# Designing a minibinder for a DUF2442 domain

A tyrosine sits on a strand of the target, a DUF2442 domain-containing protein from the Bacteroidota/Chlorobiota group. It shares the binding site with isoleucines, serines and side chains of both charges. Our binder is a minibinder of 90 residues. All structures and outcomes here are computed rather than measured, so every statement about binding is a prediction from a modelled interface.

Target sequence: MSTLVDIEEARAVGMRIEKEMFYVKLEDGREIGVPFTWYWRLAGASEKQRNNWRFISEGYGIHWEEIDEDISIAGILKGKKNPSPPPKRNVKPNVAQ

Starting binder: GGTILIDEEKGKLKYSLDDGDNNKAKTVDISGFKVSKEVAEILREIFFEVGASKKSFKKLFKLSKEKAKNMSEKDRKIVEEFLEKVLKNQ

Co-folded model of the target and the binder:
Amino acid sequence: MSTLVDIEEARAVGMRIEKEMFYVKLEDGREIGVPFTWYWRLAGASEKQRNNWRFISEGYGIHWEEIDEDISIAGILKGKKNPSPPPKRNVKPNVAQ
Amino acid sequence: GGTILIDEEKGKLKYSLDDGDNNKAKTVDISGFKVSKEVAEILREIFFEVGASKKSFKKLFKLSKEKAKNMSEKDRKIVEEFLEKVLKNQ
């Protein structure tokens, strides 16, 4: 079995959304399951929001419109997670201490 | 290294120089640009090297000229204009 393949192996050609995971079908025939908890925006999203996606960058990325999340296929294959929101501080209206 | 994703439908480019932290990703308006497959590939290579090597953004243009040397004049100009937008966004 040959592993010498060009730059197109990391491209997505299909996707399906399940209850706790999404599955990306790659051009080379693999299907990769990814838990929503890998990405904090997806972990906190509704089922409707999770289903509102499209491919970008010719299939090298996935965009979820309502939560403004972009995930690269290369990142998925490398095991790159983003499970926590960025560190920032919001002033809480009722905590003035 | 760094990553770059191009959303032609929204005219936006999202990039990150931190391979392991998408929370630091930034977005650049690229409406009005025509980003060919070759331009996108070279931009991906440039961002990977910058993120991996801790090089300053000032070296970004030197690297772009090296990698874009054999591109058409139009495409090379697009790469340079795009990198100028990224630099201003920093």

At the start, binder Leu5 lies against target Ile56, Ser57, Tyr60, Gly61 and Ser72, while the backbone of binder Ile6 hydrogen-bonds to Ser57. Salt bridges link binder Asp7 and Glu9 to target Arg54, and binder Lys10, Lys14 and Asp19 to target Glu65, Asp70 and Lys80, respectively. Each step edits the best binder so far, the incumbent, and is compared with it.

1. Q: What happens when we change asparagine 22 to methionine, in a loop? A: This is predicted to improve binding greatly, and the variant becomes the incumbent. Asn22 rests against target Asn82, whereas Met22 lies on target Asp70, Ile71 and Ser72. The binder shifts, bringing its Asp18 into a salt bridge with Lys80, its Asp19 against Lys78, and its Gly20 backbone into a hydrogen bond with Ser72. A flexible, nonpolar side chain may help seat the whole loop.

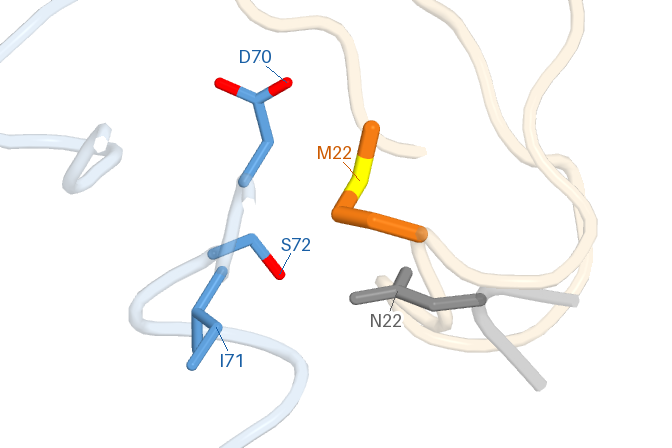
Asparagine 22 to methionine, with the old binder overlaid on the new pose, the old side chain gray, the new one orange, and target Asp70, Ile71 and Ser72 blue. These views use one predicted model apiece and draw its polar contacts as dashes; the text goes by what most predictions agree on, which may be fewer bonds.

2. Q: What about phenylalanine 48 to tyrosine, in the first helix? A: Predicted affinity hardly moves, so the incumbent stays. Phe48 has no consistent partner at this stage, while Tyr48 reaches target Val5 and Ile7. Added contact need not bring a benefit.

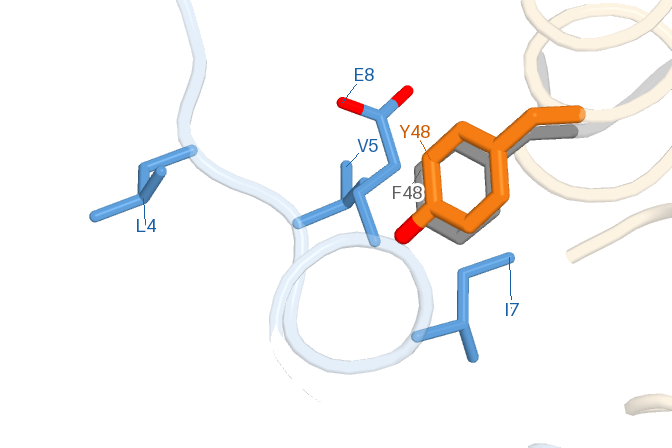
Phenylalanine 48 to tyrosine, beside target Leu4, Val5, Ile7 and Glu8.

3. Q: How does the loop take aspartate 19 to asparagine together with glycine 20 to aspartate? A: The pair is expected to reduce affinity and is dropped. Asp20 touches target Ala74 and forms a salt bridge with Lys78, but the backbone hydrogen bond to Ser72 disappears. Asn19 keeps target Lys80 and loses Lys78. As the pose shifts, binder Asp18 and Asp21 lose their interactions with Lys80, and Met22 leaves target Asp70.

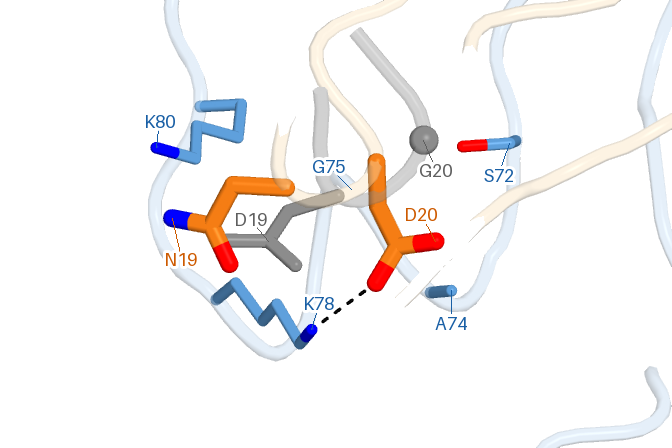
Aspartate 19 to asparagine and glycine 20 to aspartate, with target Ser72, Ala74, Lys78 and Lys80.

4. Q: Suppose glycine 20 to aspartate comes instead with glycine 11 to lysine, in the second strand? A: This is predicted to impair binding, and neither edit is kept. Position 11 has no lasting target contact either way. Asp20 again trades target Ser72 for Ala74 and Lys78, and binder Asp18 and Asp21 again lose Lys80, although Asp19 gains salt bridges. Glycine may permit a backbone shape that suits this loop, but neither step isolates it.

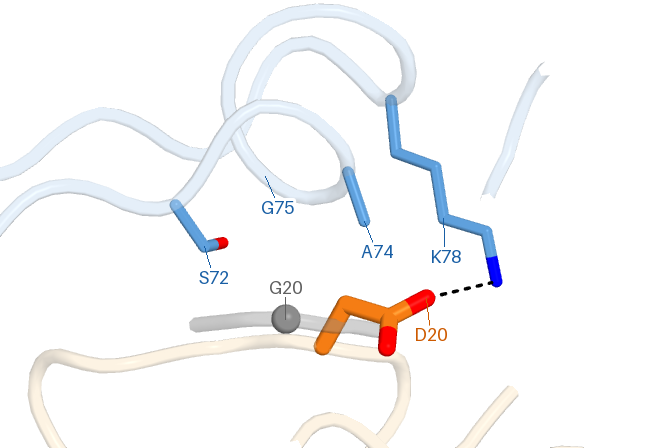
Glycine 20 to aspartate, near target Ser72, Ala74, Gly75 and Lys78.

5. Q: What follows from glycine 2 to lysine, near the amino terminus? A: A large loss of affinity is expected, so glycine stays. Gly2 has no regular partner; Lys2 forms a salt bridge with target Asp68 but also presses against positively charged Arg41. The binder adopts a different pose, which may cost more than the bridge returns.

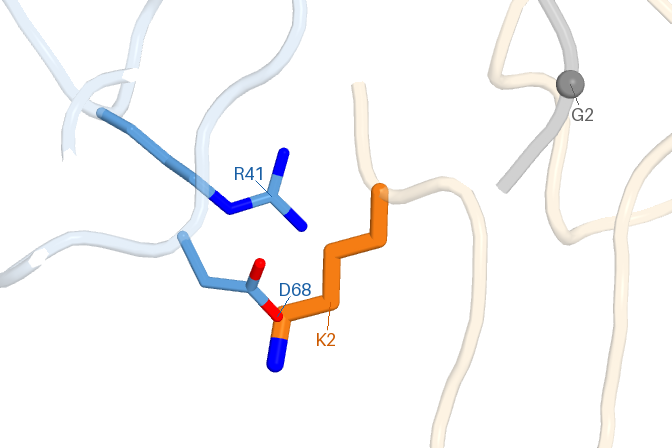
Glycine 2 to lysine by target Arg41 and Asp68, with the old binder overlaid on the new pose.

6. Q: How do arginine 44 to lysine and phenylalanine 48 to methionine fare in the first helix? A: Together they are predicted to impair binding and are set aside. Lys44 keeps arginine's contact with target Tyr60 but exchanges a hydrogen bond to Ser57 for a salt bridge with target Glu9, which Met48 only grazes. Binder Glu41 gains a bridge to target Arg11, while Met22 loses Asp70. The new charge pairs apparently fail to compensate.

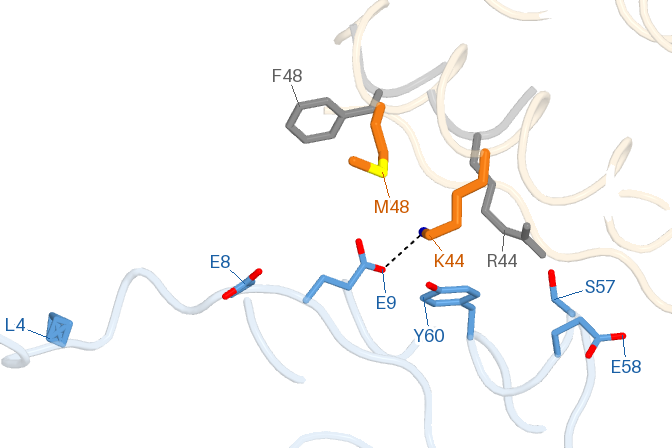
Arginine 44 to lysine and phenylalanine 48 to methionine, with target Glu9, Ser57, Glu58 and Tyr60.

7. Q: And arginine 44 to valine, alone? A: It is expected to reduce affinity, and arginine remains. Valine reaches neither Ser57 nor Tyr60 on the target. Binder Met22 also loses Asp70 and Ile71, despite polar gains elsewhere. Arginine's length and flat guanidinium group plausibly suit the tyrosine ring.

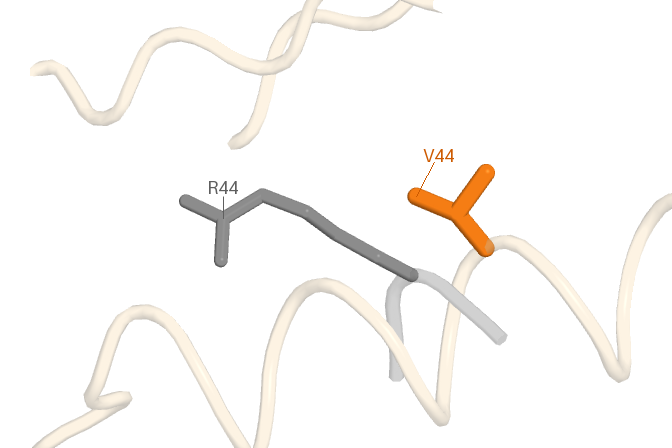
Arginine 44 to valine, with the old binder overlaid on the new pose.

8. Q: What comes of lysine 10 to glutamate, in a loop, plus phenylalanine 82 to isoleucine, in the third helix? A: Predicted binding is about the same, and the incumbent holds. Lys10's salt bridge with target Glu65 gives way to a bridge with Arg54 and a hydrogen bond to His63, perhaps offset by repulsion from Glu65 and Asp68. This mixed patch offers either charge a partner. Position 82 stays off the interface.

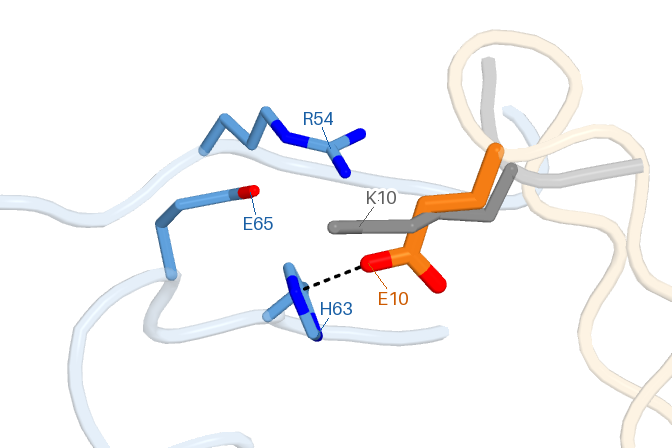
Lysine 10 to glutamate, among target Arg54, His63 and Glu65.

9. Q: What if phenylalanine 82 to isoleucine accompanies the loop edit asparagine 23 to serine? A: The combination is expected to enhance affinity, and both edits join Met22 in the incumbent. Ser23 still touches target Asn82 but lacks asparagine's hydrogen bond, Ile82 has no steady target partner, and Met22 loses target Asp70. These contacts do not explain the gain, and neither edit can take sole credit.

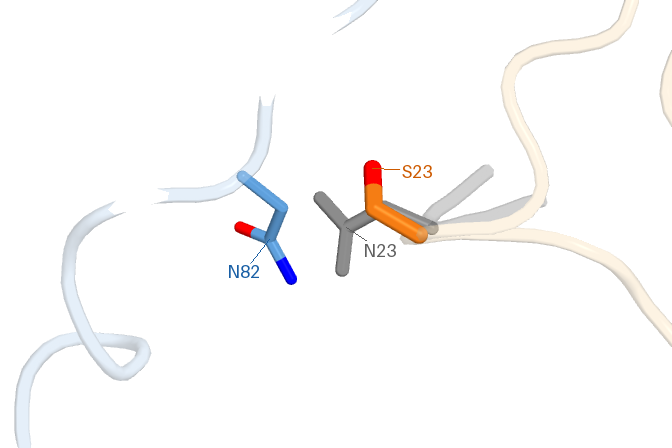
Asparagine 23 to serine, next to target Asn82.

10. Q: How does the second strand respond to lysine 14 to tyrosine? A: The edit is predicted to impair binding severely and is rejected. Both side chains lie against target Asp70, but only lysine forms a salt bridge. The charge therefore seems to matter more than simply covering that surface.

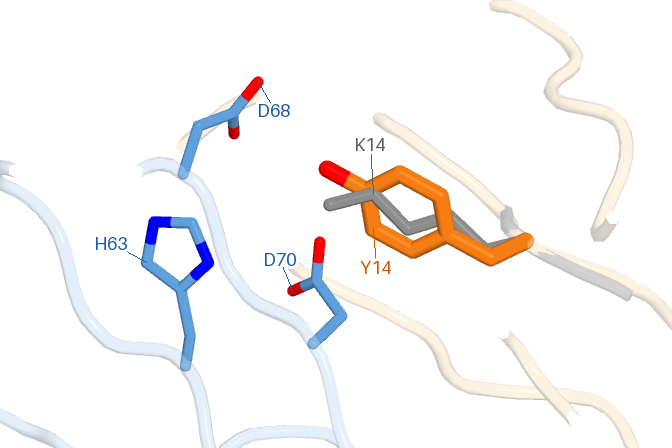
Lysine 14 to tyrosine, with target His63, Asp68 and Asp70.

11. Q: What do glutamate 9 to lysine and lysine 10 to threonine do in their loop? A: They leave expected affinity essentially unchanged and are not adopted. The salt bridges to target Arg54 and Glu65 vanish. Lys9 still lies along Arg54 despite their like charges, and Thr10 just brushes it. Unfavorable approaches of binder Lys10 to Arg54 and binder Asp7 to Asp70 also disappear, which may balance the losses.

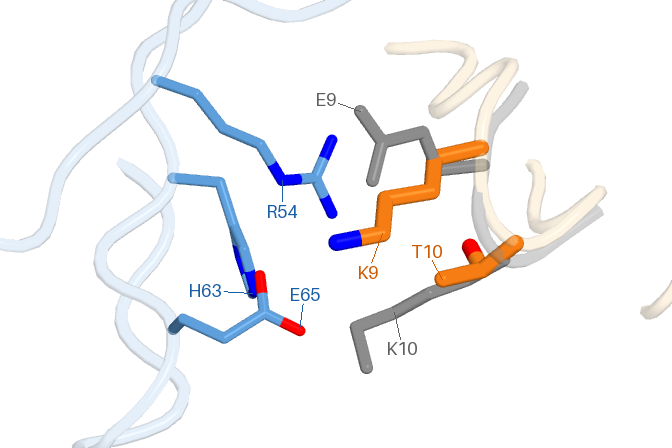
Glutamate 9 to lysine and lysine 10 to threonine, near target Arg54, His63 and Glu65.

12. Q: Where do threonine 3 to isoleucine, in the first strand, and lysine 10 to tyrosine lead? A: They are expected to reduce affinity sharply, and both are discarded. In the incumbent, Thr3 skims target Ser72 and Ala74, while Lys10 meets His63 and Glu65. The variant cannot be placed reliably on the target, so contacts cannot tell us which edit is responsible.

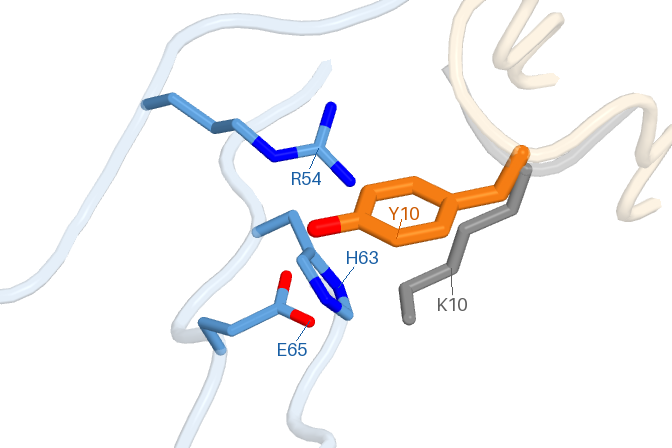
Lysine 10 to tyrosine, superimposed on the earlier pose, with target Arg54, His63 and Glu65.

13. Q: What about glutamate 9 to tryptophan? A: Predicted binding is greatly impaired, so Glu9 stays. Glutamate lies against target Arg54 and pairs with its charge; tryptophan finds no stable contact, and the binder sits differently. Since step 11 tolerates lysine here, the rigid bulk is a likelier cause than the missing charge.

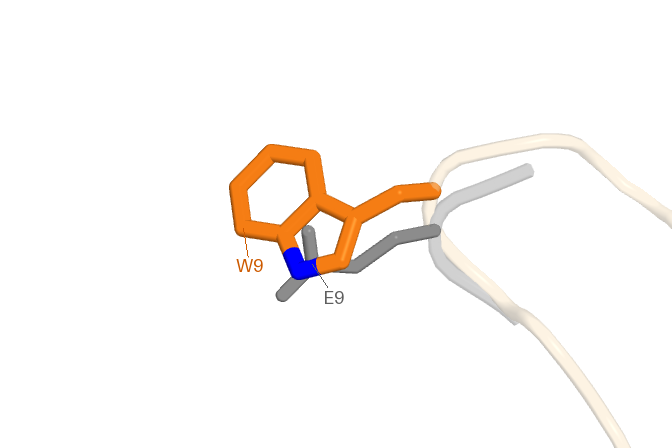
Glutamate 9 to tryptophan, with the old binder overlaid on the new pose.

14. Q: What is the effect of leucine 5 to serine, in the first strand? A: Expected affinity falls steeply, and leucine is retained. Leu5 fills the target patch formed by Ile56, Ser57, Tyr60, Gly61 and Ser72. With serine, no dependable pose emerges, probably because a small polar group cannot supply that hydrophobic anchor.

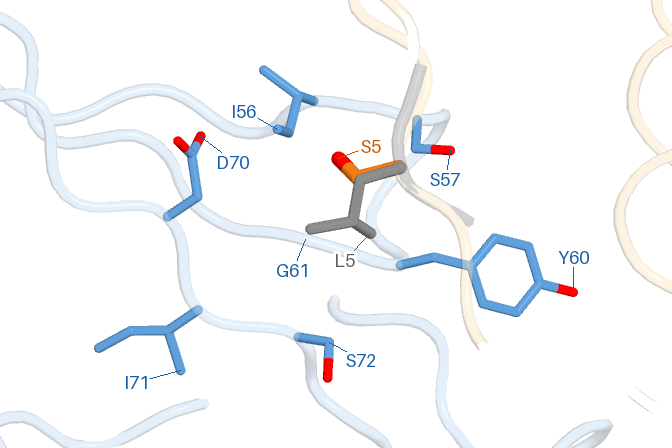
Leucine 5 to serine, superimposed on the earlier pose, with target Ile56, Ser57, Tyr60, Gly61 and Ser72.

15. Q: Suppose we combine aspartate 18 to tyrosine, in a loop, with arginine 44 to tryptophan? A: The pair is predicted to impair binding heavily and goes no further. Asp18's salt bridge to target Lys80 dwindles to a glancing touch, and Trp44 loses target Tyr60. Binder Lys10 also leaves His63. Either aromatic edit could contribute.

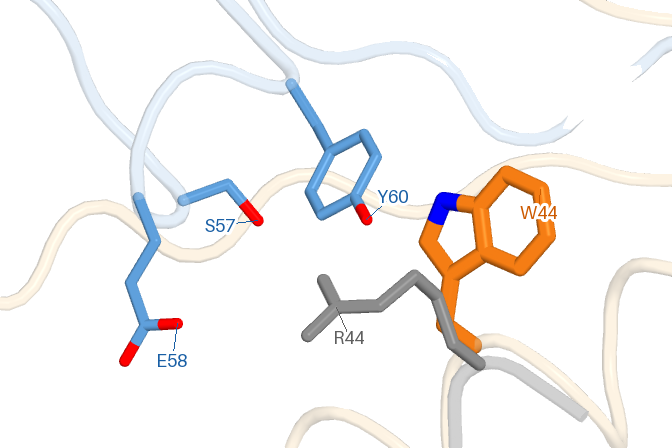
Arginine 44 to tryptophan, with target Ser57, Glu58 and Tyr60.

16. Q: How does isoleucine 4 to histidine fare in the first strand? A: It is expected to reduce affinity greatly, leaving the incumbent in place. Ile4 only brushes target Ser57, yet the variant's placement is uncertain. Direct contact explains little; isoleucine, which favors strands, may support the segment carrying binder Leu5.

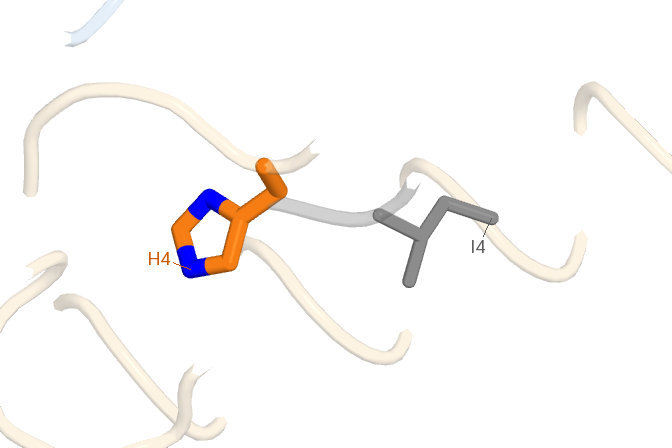
Isoleucine 4 to histidine, superimposed on the earlier pose.

17. Q: What does methionine 22 to leucine do in the loop? A: It is predicted to impair binding, so methionine stays. Both side chains touch target Ser72, and the contacts do not distinguish them. Methionine's unbranched chain may fit the surface more easily.

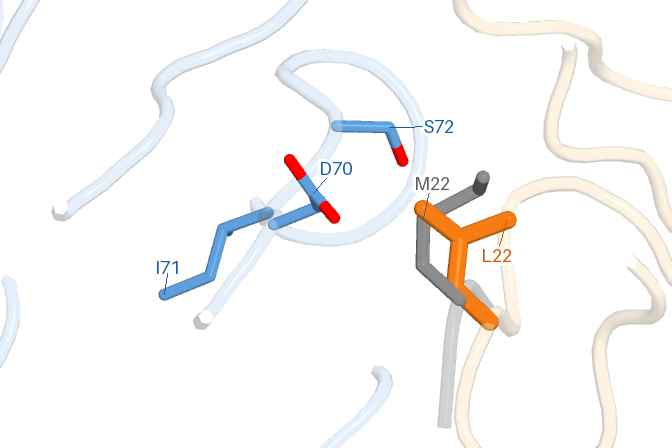
Methionine 22 to leucine, beside target Asp70, Ile71 and Ser72.

18. Q: What results from glutamate 45 to glutamine, in the first helix? A: No appreciable change in affinity is predicted, and the incumbent stands. Neither residue holds a target contact, which may explain the indifference to charge. Binder Met22 regains target Asp70 without evident benefit.

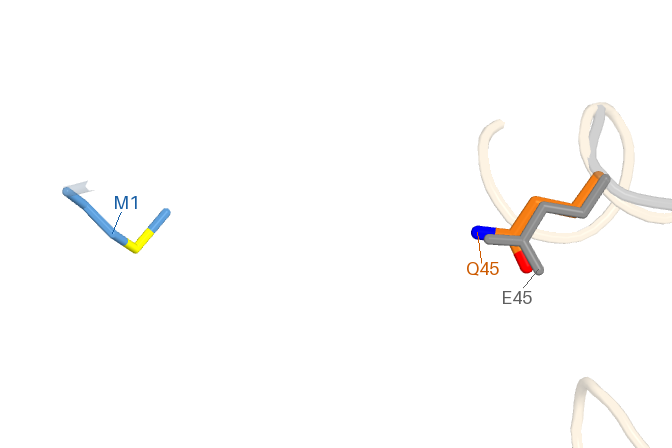
Glutamate 45 to glutamine, with target Met1.

The best design comes from step 9. It carries asparagine 22 to methionine, asparagine 23 to serine and phenylalanine 82 to isoleucine. Its interface is confidently modelled, and it is predicted to bind far better than the start.

Final binder: GGTILIDEEKGKLKYSLDDGDMSKAKTVDISGFKVSKEVAEILREIFFEVGASKKSFKKLFKLSKEKAKNMSEKDRKIVEEILEKVLKNQ

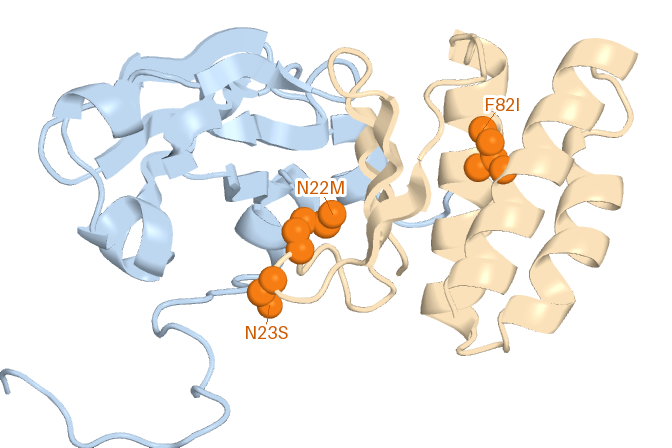
The final complex, with the target pale blue, the binder pale orange, and side chains that differ from the start as orange spheres.

What does this target want from a binder? The predictions favor a strand that sets hydrophobic Leu5 against target Ile56 and Tyr60, with Ile4 beside it and the Ile6 backbone paired to target Ser57. They favor positive Lys14 opposite target Asp70 and the long Arg44 against Tyr60. In the binder's loop they favor Met22 over asparagine or leucine and, on evidence from paired edits only, Gly20, an acidic Asp18 facing target Lys80, and Ser23 accompanied by Ile82 in the third helix.

Charge appears negotiable at binder positions 9, 10 and 45. The predictions argue against lysine at 2, histidine at 4, a small polar residue at 5, bulky aromatics at 9 or 14, and a short side chain at 44. They also discourage adding a salt bridge at the expense of the pose or the loop's existing contacts.